A glutamate is the only acidic residue in the site considered here. It lies on a strand of the target, an ATP synthase F1 complex delta/epsilon subunit N-terminal domain-containing protein from Clostridium. The binder is a nanobody of 123 residues.

Target sequence: MENSIKLIVSTPFKEHYNIDIKKIITESITGRIEILPKHSPLIAILKPALTEFEDINGEKHSFRSSKGLMEVTNNEVTIVCNNIENSN

Starting nanobody: EVQLVESGGGLVQPGGSLRLSCAASGFTFSDYFMSWVRQAPGKGLEWIGVIGDGIPPIYNPSLKSLVTISRDNSKNTLYLQMNSLRAEDTATYYCARMNTYDSYTILGGLDIWGQGTTVTVSS

Here is the predicted structure of the unmutated complex.
Amino acid sequence: MENSIKLIVSTPFKEHYNIDIKKIITESITGRIEILPKHSPLIAILKPALTEFEDINGEKHSFRSSKGLMEVTNNEVTIVCNNIENSN
Amino acid sequence: EVQLVESGGGLVQPGGSLRLSCAASGFTFSDYFMSWVRQAPGKGLEWIGVIGDGIPPIYNPSLKSLVTISRDNSKNTLYLQMNSLRAEDTATYYCARMNTYDSYTILGGLDIWGQGTTVTVSS
């Protein structure tokens, strides 16, 4: 998985994404965060914002999330939040 | 004035279950991510997990099968349910409030801690 990182996005109701991606950009309470493959470990509080990601085919996707938490470890990004609205 | 008070610790048999509580006061509980952390005798701090308001918990992978974190915002209370307890789960268990952001561990983001409640797993 040299050029990809796993993205898992969940709310209390379901798992919205479980896919390999090339990058993800979101907004933490301290500012904009971009996560690429092999990113070092990170835990961040996400504010309500637009999250954008690029899948392995180069297609761009986005969703709006409520306040949440992002954990990056073992080449995997896990985002949990209360609610998600897809914008594409 | 900000306080976190853990309760529910005690002696439990191996294989048993225990539910810990953490009463919060002095702040708007629902605005904060909350966490449980433990420290076994002679060991360092080990985070257990973190939970937000209406948000699924994230757990330490090594403990995920043993614990469930929940909260009741109407009672300003955080809970830790532990099952299938083993001697190595003997520890002081702390409730803590998360007040930060980008870090390598949840521990770095915890600003207010309770005094802890002790769980002893022994036959």

All interfaces are modelled, and every effect on binding is calculated from those models rather than measured. Each mutant is made from, and compared with, the working design, meaning the best sequence so far. Mutations always belong to the nanobody, whose numbering is sequential and follows no antibody scheme.

## Mutant 1: V50T/D102E

V50T/D102E leaves predicted binding about the same. It puts a hydroxyl in place of a methyl group in CDR2 and lengthens an acidic side chain in CDR3. Neither the starting nanobody nor the mutant can be placed reliably on the target, so no contacts can be assigned, and the starting sequence stays.

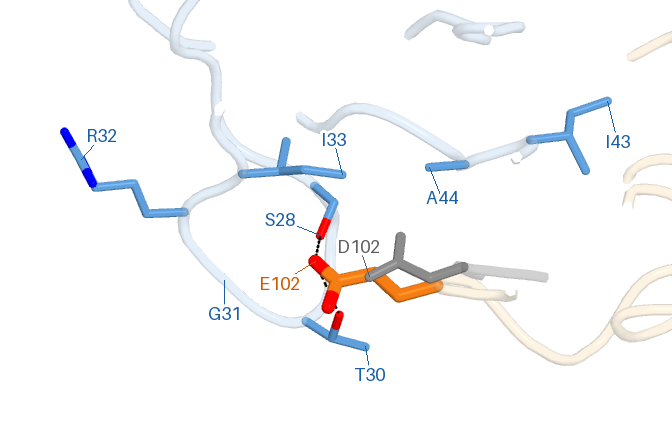
D102E is shown with the old side chain in gray, the new one in orange and target residues, including Ser28, Thr30 and Ala44, in blue. Here and below, any dashes link polar atoms that lie close in one sampled model; the text follows the consensus of the predictions, so the two can differ.

## Mutant 2: F33Q/I55N

F33Q/I55N is disfavored by the calculation. Hydrophobic side chains in CDR1 and CDR2 both become polar amides. The loss of nonpolar surface may be responsible, but this is conjecture, since the binding geometry is uncertain before and after.

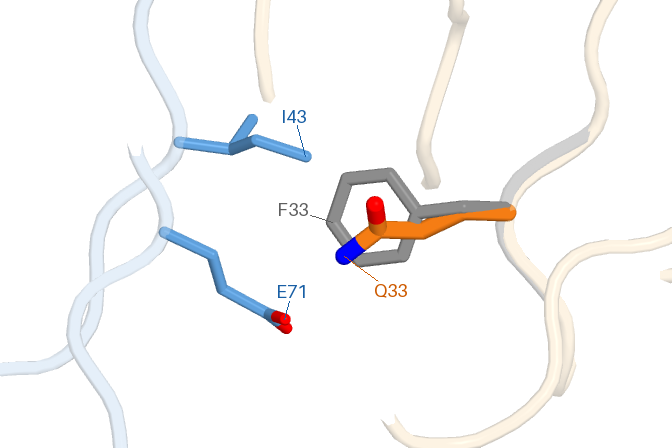
F33Q is shown with target Ile43 and Glu71, with the previous binder superposed on the new pose.

## Mutant 3: S103V

S103V makes no appreciable difference to the prediction and is not adopted. A small polar residue in CDR3 becomes branched and hydrophobic, and the nanobody still has no well-defined position on the target.

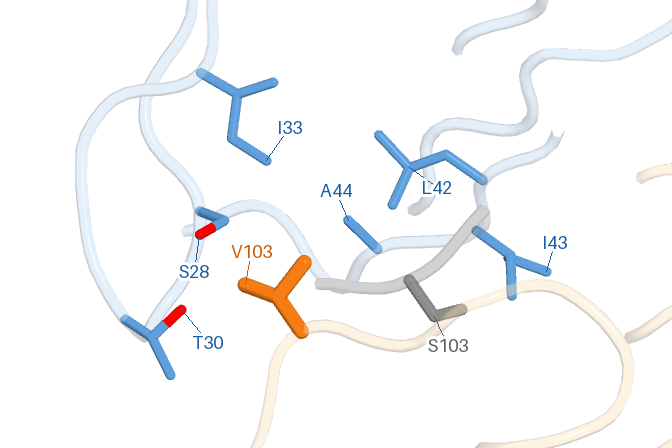
S103V appears near target Leu42, Ile43 and Ala44, with the previous binder overlaid on the new pose.

## Mutant 4: D31T

D31T is predicted to weaken binding. It removes a negative charge from CDR1 and introduces a β-branched side chain. There is no dependable model of the complex to explain the result, and Asp31 is retained.

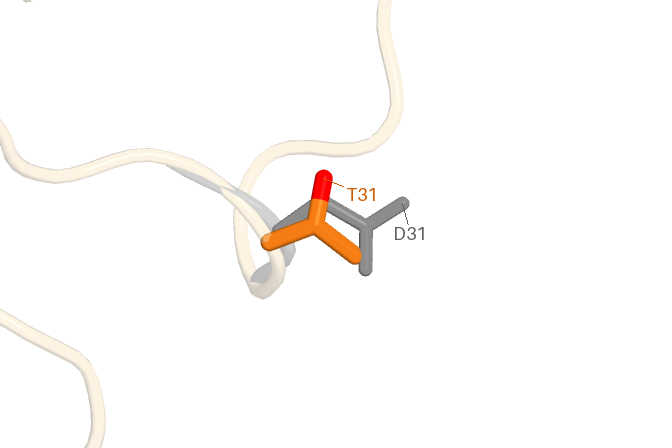
D31T is shown with the previous binder superposed on the new pose and no target residue near enough to draw.

## Mutant 5: I55M/I58L

I55M/I58L is favored by the calculation and becomes the working design. The nanobody now takes up a credible position, with both CDR2 residues at the interface. Met55 lies against target Gly68, Val80, Cys81 and Asn82, while Leu58 meets target Leu69, Glu71, Thr78 and Val80.

Both mutations preserve hydrophobicity while removing a branch next to the backbone, which may help the side chains settle onto the target's strands. Their separate contributions are unknown.

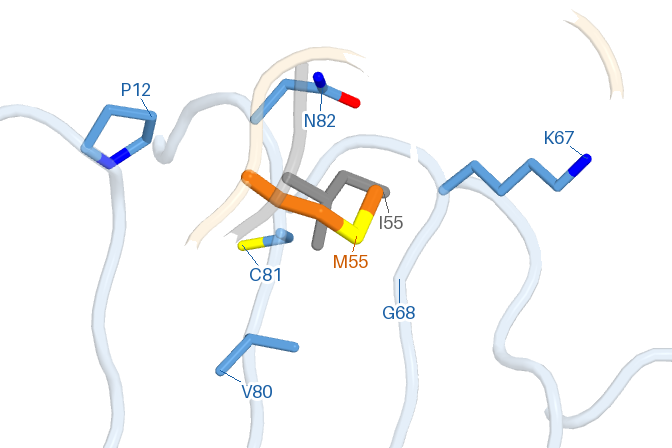
I55M is shown among target Pro12, Lys67, Gly68, Val80, Cys81 and Asn82.

## Mutant 6: P56Q

The calculation disfavors P56Q. In the working design, Pro56 of CDR2 rests against target Ser10, Thr11, Pro12 and Val80. Glutamine loses touch with Pro12 and only grazes the others. Elsewhere, nanobody Trp47 and Met98 lose their packing against target Glu71 and Leu69, respectively, and the backbone of Gly54 loses its hydrogen bond to target Asn82. These wider losses suggest that the proline ring both supplies a compact contact surface and holds the loop in shape.

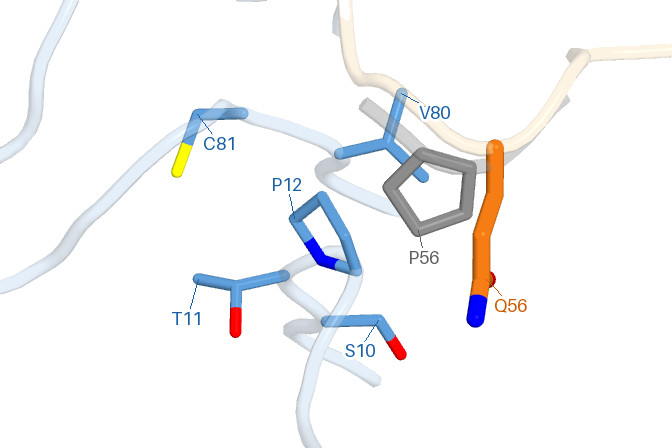
P56Q is shown beside target Ser10, Thr11, Pro12, Val80 and Cys81.

## Mutant 7: P56R/L58A

P56R/L58A is predicted to weaken binding greatly. A long, charged arginine replaces the proline beside target Pro12, and alanine removes most of the side chain that reaches target Leu69, Glu71, Thr78 and Val80. The nanobody can no longer be positioned reliably. This is consistent with CDR2 acting as an anchor, although the cost cannot be divided between the mutations.

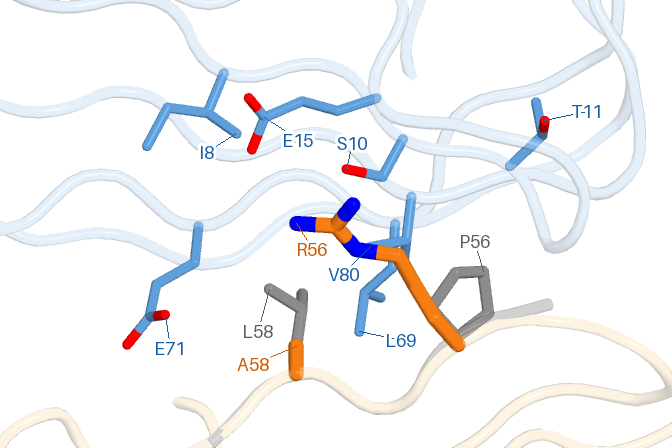
P56R/L58A is overlaid on the earlier design's pose, near target Ser10, Thr11, Leu69, Glu71 and Val80.

## Mutant 8: S103I

S103I is essentially neutral in the calculation. Ser103 in CDR3 makes only glancing contact with target Ile43. Isoleucine brushes both Ile43 and Ala44, while the neighboring nanobody residue Asp102 stops packing against Ala44. As with valine earlier, added hydrophobic bulk brings no evident benefit, and serine stays.

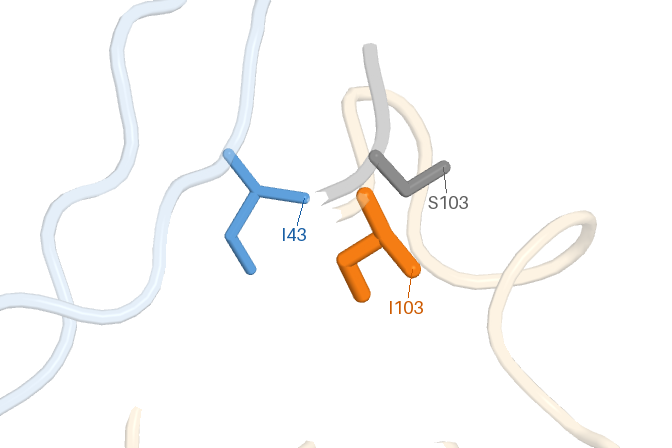
S103I is shown next to target Ile43.

## Mutant 9: N99G

N99G is predicted to strengthen binding and is carried forward. This CDR3 position has only marginal contact with target Ile45, with or without a side chain. Elsewhere, nanobody Met55 gains packing against target Lys67, and Trp47 loses its packing against target Glu71. The local contacts do not explain the gain; glycine may let the loop adopt a more suitable backbone conformation.

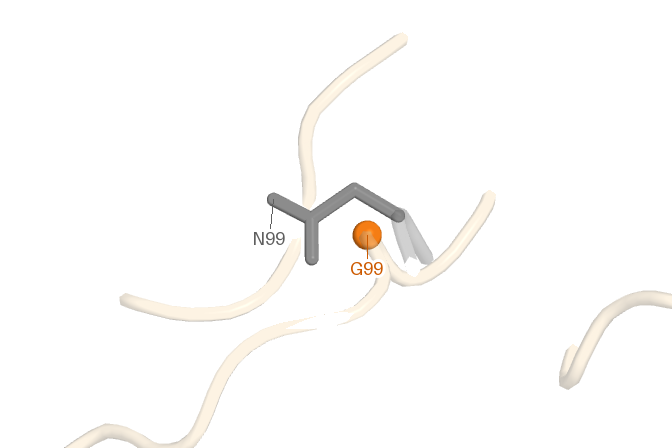
N99G is shown with no target residue close enough to be drawn.

## Mutant 10: P57L/Y104W

P57L/Y104W is strongly disfavored. In the working design, Pro57 in CDR2 has no consistent target partner, and Tyr104 in CDR3 only skims target Pro41, Leu42 and Ile43. Even so, the mutant lacks a well-defined binding geometry. The proline may support the shape of CDR2, or the larger indole may be hard to accommodate, and this pair cannot distinguish the two.

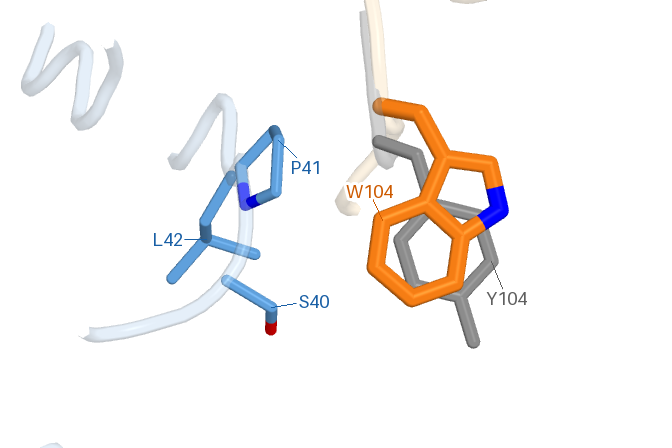
Y104W is shown alongside target Ser40, Pro41 and Leu42.

## Mutant 11: V50F/P57W

For V50F/P57W, the calculation predicts much weaker binding. Both CDR2 positions nevertheless gain contacts. Phe50 keeps valine's contact with target Leu69 and adds Ile43. Trp57, unlike proline, lies against target Gly68, Leu69, Val80 and Cys81 and hydrogen-bonds to Asn82. Nanobody Met55 also reaches target Pro12.

However, the backbone hydrogen bonds from nanobody Asp31 to target Lys67, and from Asp53 and Gly54 to target Asn82, all disappear. The aromatic rings plausibly displace the loops, at a cost that the new packing does not repay.

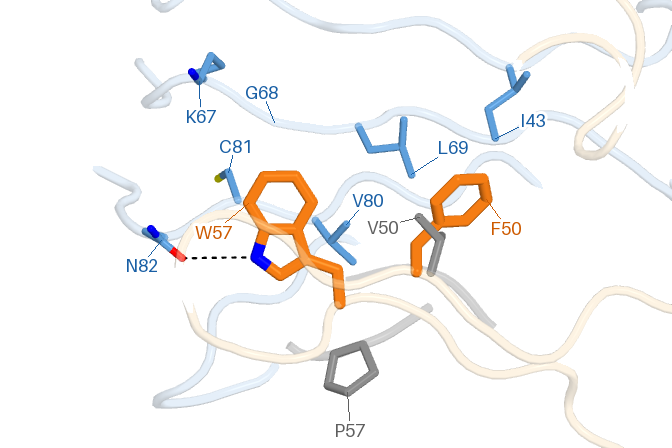
V50F/P57W is shown with target residues including Ile43, Gly68, Leu69, Val80 and Asn82.

## Mutant 12: Y104F

Y104F leaves predicted binding essentially unchanged. Phenylalanine makes the same light contacts as tyrosine with target Pro41, Leu42 and Ile43, suggesting that the hydroxyl contributes little at this CDR3 position. The working design keeps Tyr104.

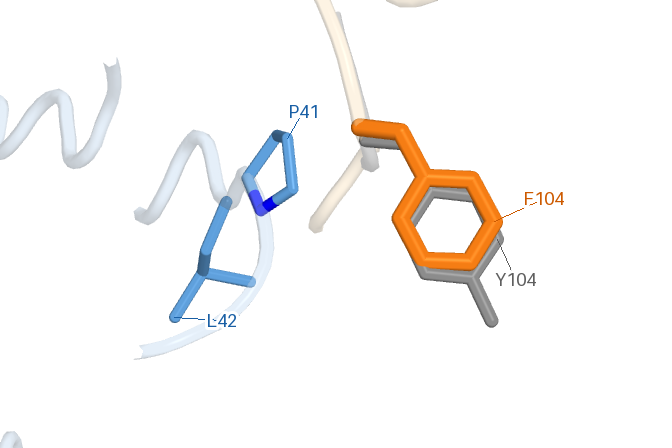
Y104F is shown beside target Pro41 and Leu42.

## Mutant 13: T100L/T105S

The calculation favors T100L/T105S, and both CDR3 mutations enter the working design. Like the threonines they replace, Leu100 only grazes target Ile29 and Ile45, and Ser105 only grazes target Ile43. The new contact arises elsewhere, as nanobody Met98 packs against Ile43. Removing two β-branched residues may let the loop sit better on this hydrophobic surface, but neither mutation can be credited alone.

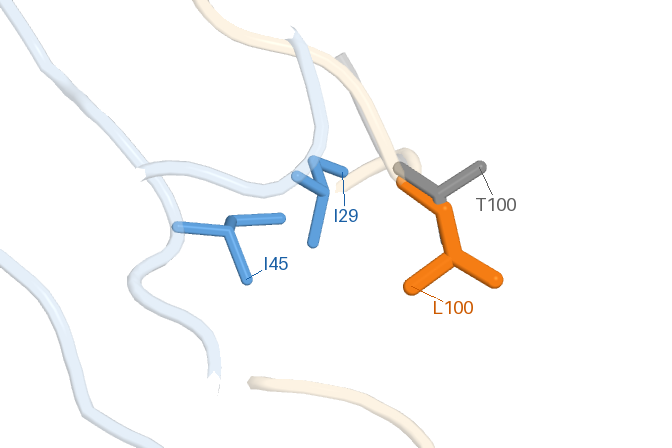
T100L is shown near target Ile29 and Ile45.

## Mutant 14: L58V/D102E

L58V/D102E is predicted to weaken binding sharply. In the current working design, Leu58 rests on target Glu71 and Thr78, whereas the shorter valine meets Val80 instead. In CDR3, Asp102 hydrogen-bonds to target Ser28, Thr30 and the backbone of Ile45, and packs against Ala44.

Glu102 retains most of these interactions and adds packing against Thr30, but loses the bond to Ile45. Its extra methylene may carry the carboxylate out of position for that backbone group. Either mutation, or both, could account for the penalty.

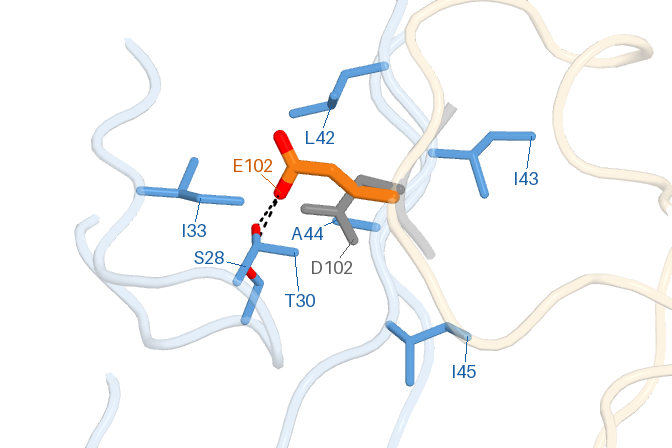
D102E is shown with target residues including Ser28, Thr30, Ala44 and Ile45.

## Mutant 15: L58Y/Y101S

L58Y/Y101S is heavily disfavored by the calculation. Tyr58 preserves leucine's packing against target Glu71 and Thr78, reaches Val80 and adds a hydrogen bond to Glu71. In CDR3, Ser101 remains as peripheral to target Ile29 and Ile45 as the tyrosine it replaces.

Hydrogen bonds are lost in both loops, between the nanobody Asp53 backbone and target Asn82, and between Asp102 and the target Ile45 backbone. The larger residue at 58 may shift the nanobody, or removing the ring at 101 may unsettle CDR3.

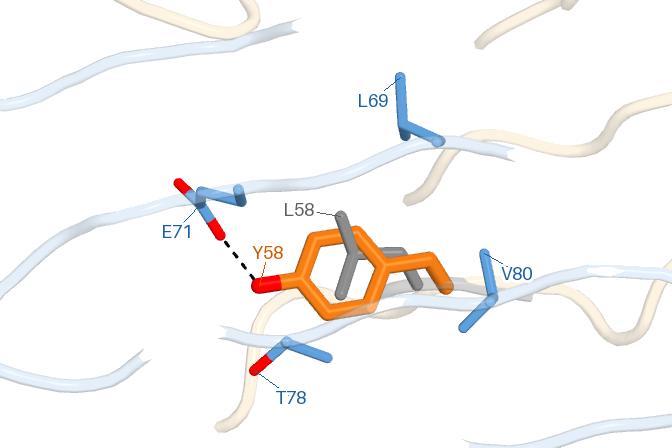
L58Y is shown against target Leu69, Glu71, Thr78 and Val80.

## Mutant 16: S103D

S103D is predicted to weaken binding. By this stage Ser103 forms a backbone-to-backbone hydrogen bond with target Ile43, which aspartate preserves. Nanobody Met98, however, trades its packing against target Ile43 for Ile45. Since valine and isoleucine are tolerated at 103 in earlier backgrounds, the likely difficulty is a charge placed beside a hydrophobic strand.

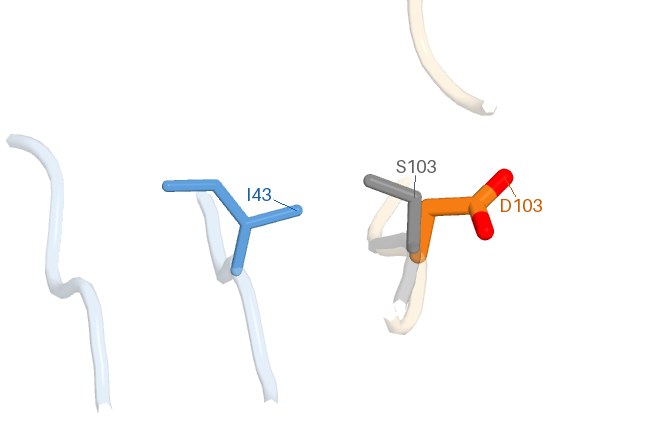
S103D is shown beside target Ile43.

## Mutant 17: F33W/D102E

The calculation strongly disfavors F33W/D102E. Phe33 in CDR1 spans target Ile45, Gly68 and Leu69, whereas tryptophan gives up Ile45 for Val80. Glu102 again keeps the hydrogen bonds to target Ser28 and Thr30 but misses the Ile45 backbone. Nanobody Asp31 also loses its backbone bond to target Lys67, and Val50 its packing against target Leu69.

D102E thus accompanies two large losses, although it is never tested alone. The neutral result for mutant 1, which also carries it, may reflect the absence of a settled interface to disturb.

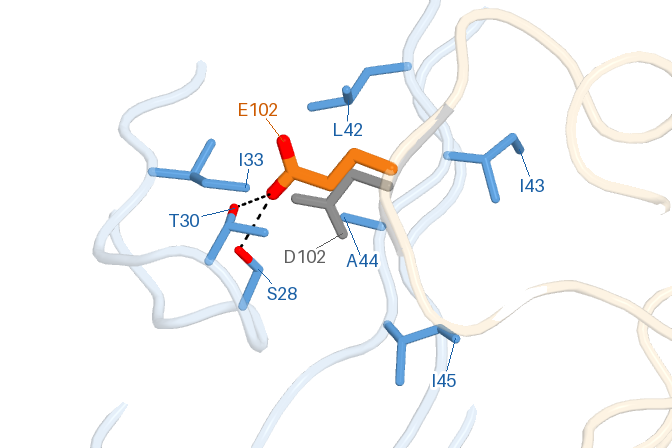
D102E is drawn among target Ser28, Thr30, Ile33, Leu42, Ile43, Ala44 and Ile45.

## The resulting design and the target's preferences

The best design overall is mutant 13, which carries I55M/I58L/N99G/T100L/T105S. It is predicted to bind far better than the starting nanobody, and its interface is modelled with confidence.

Final nanobody: EVQLVESGGGLVQPGGSLRLSCAASGFTFSDYFMSWVRQAPGKGLEWIGVIGDGMPPLYNPSLKSLVTISRDNSKNTLYLQMNSLRAEDTATYYCARMGLYDSYSILGGLDIWGQGTTVTVSS

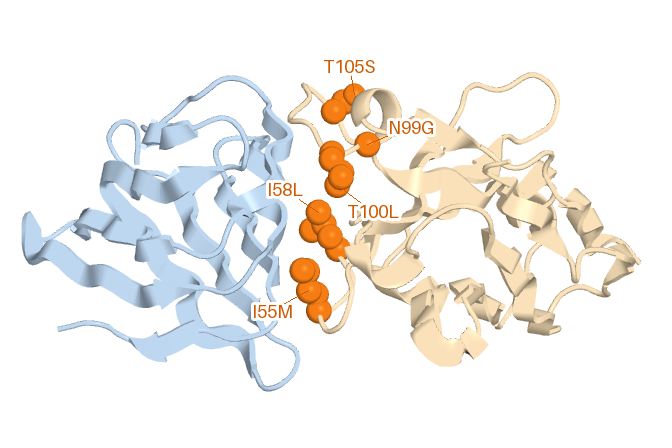
The whole final complex is shown with the target in pale blue, the nanobody in pale orange and the side chains that differ from the start as orange spheres.

The predictions favor moderately sized hydrophobic side chains in CDR2. Met55 covers target Lys67, Gly68, Cys81 and Asn82, Pro56 fits against target Ser10, Thr11, Pro12 and Val80, and Leu58 lies on target Glu71 and Thr78. Nanobody Phe33 and Val50 extend this packing over target Leu69. Backbone hydrogen bonds from Asp31 to target Lys67, and from Asp53 and Gly54 to target Asn82, complete this side of the interface.

In CDR3, the favored arrangement has a short carboxylate, Asp102, linking target Ser28, Thr30 and the Ile45 backbone. An uncharged residue at 103 pairs its backbone with target Ile43, against which nanobody Met98 and Ile106 pack. Gly99, and Leu100 together with Ser105, appear to help indirectly.

The predictions argue against a long polar replacement for Pro56 and a negative charge at 103. On the less certain evidence of paired mutations, they also argue against replacing Pro57, shortening Leu58, lengthening Asp102 or introducing larger aromatic rings at 33, 50, 57 or 58. Against this target, extra side-chain contact is not favored when it comes with the loss of hydrogen bonds involving the backbone.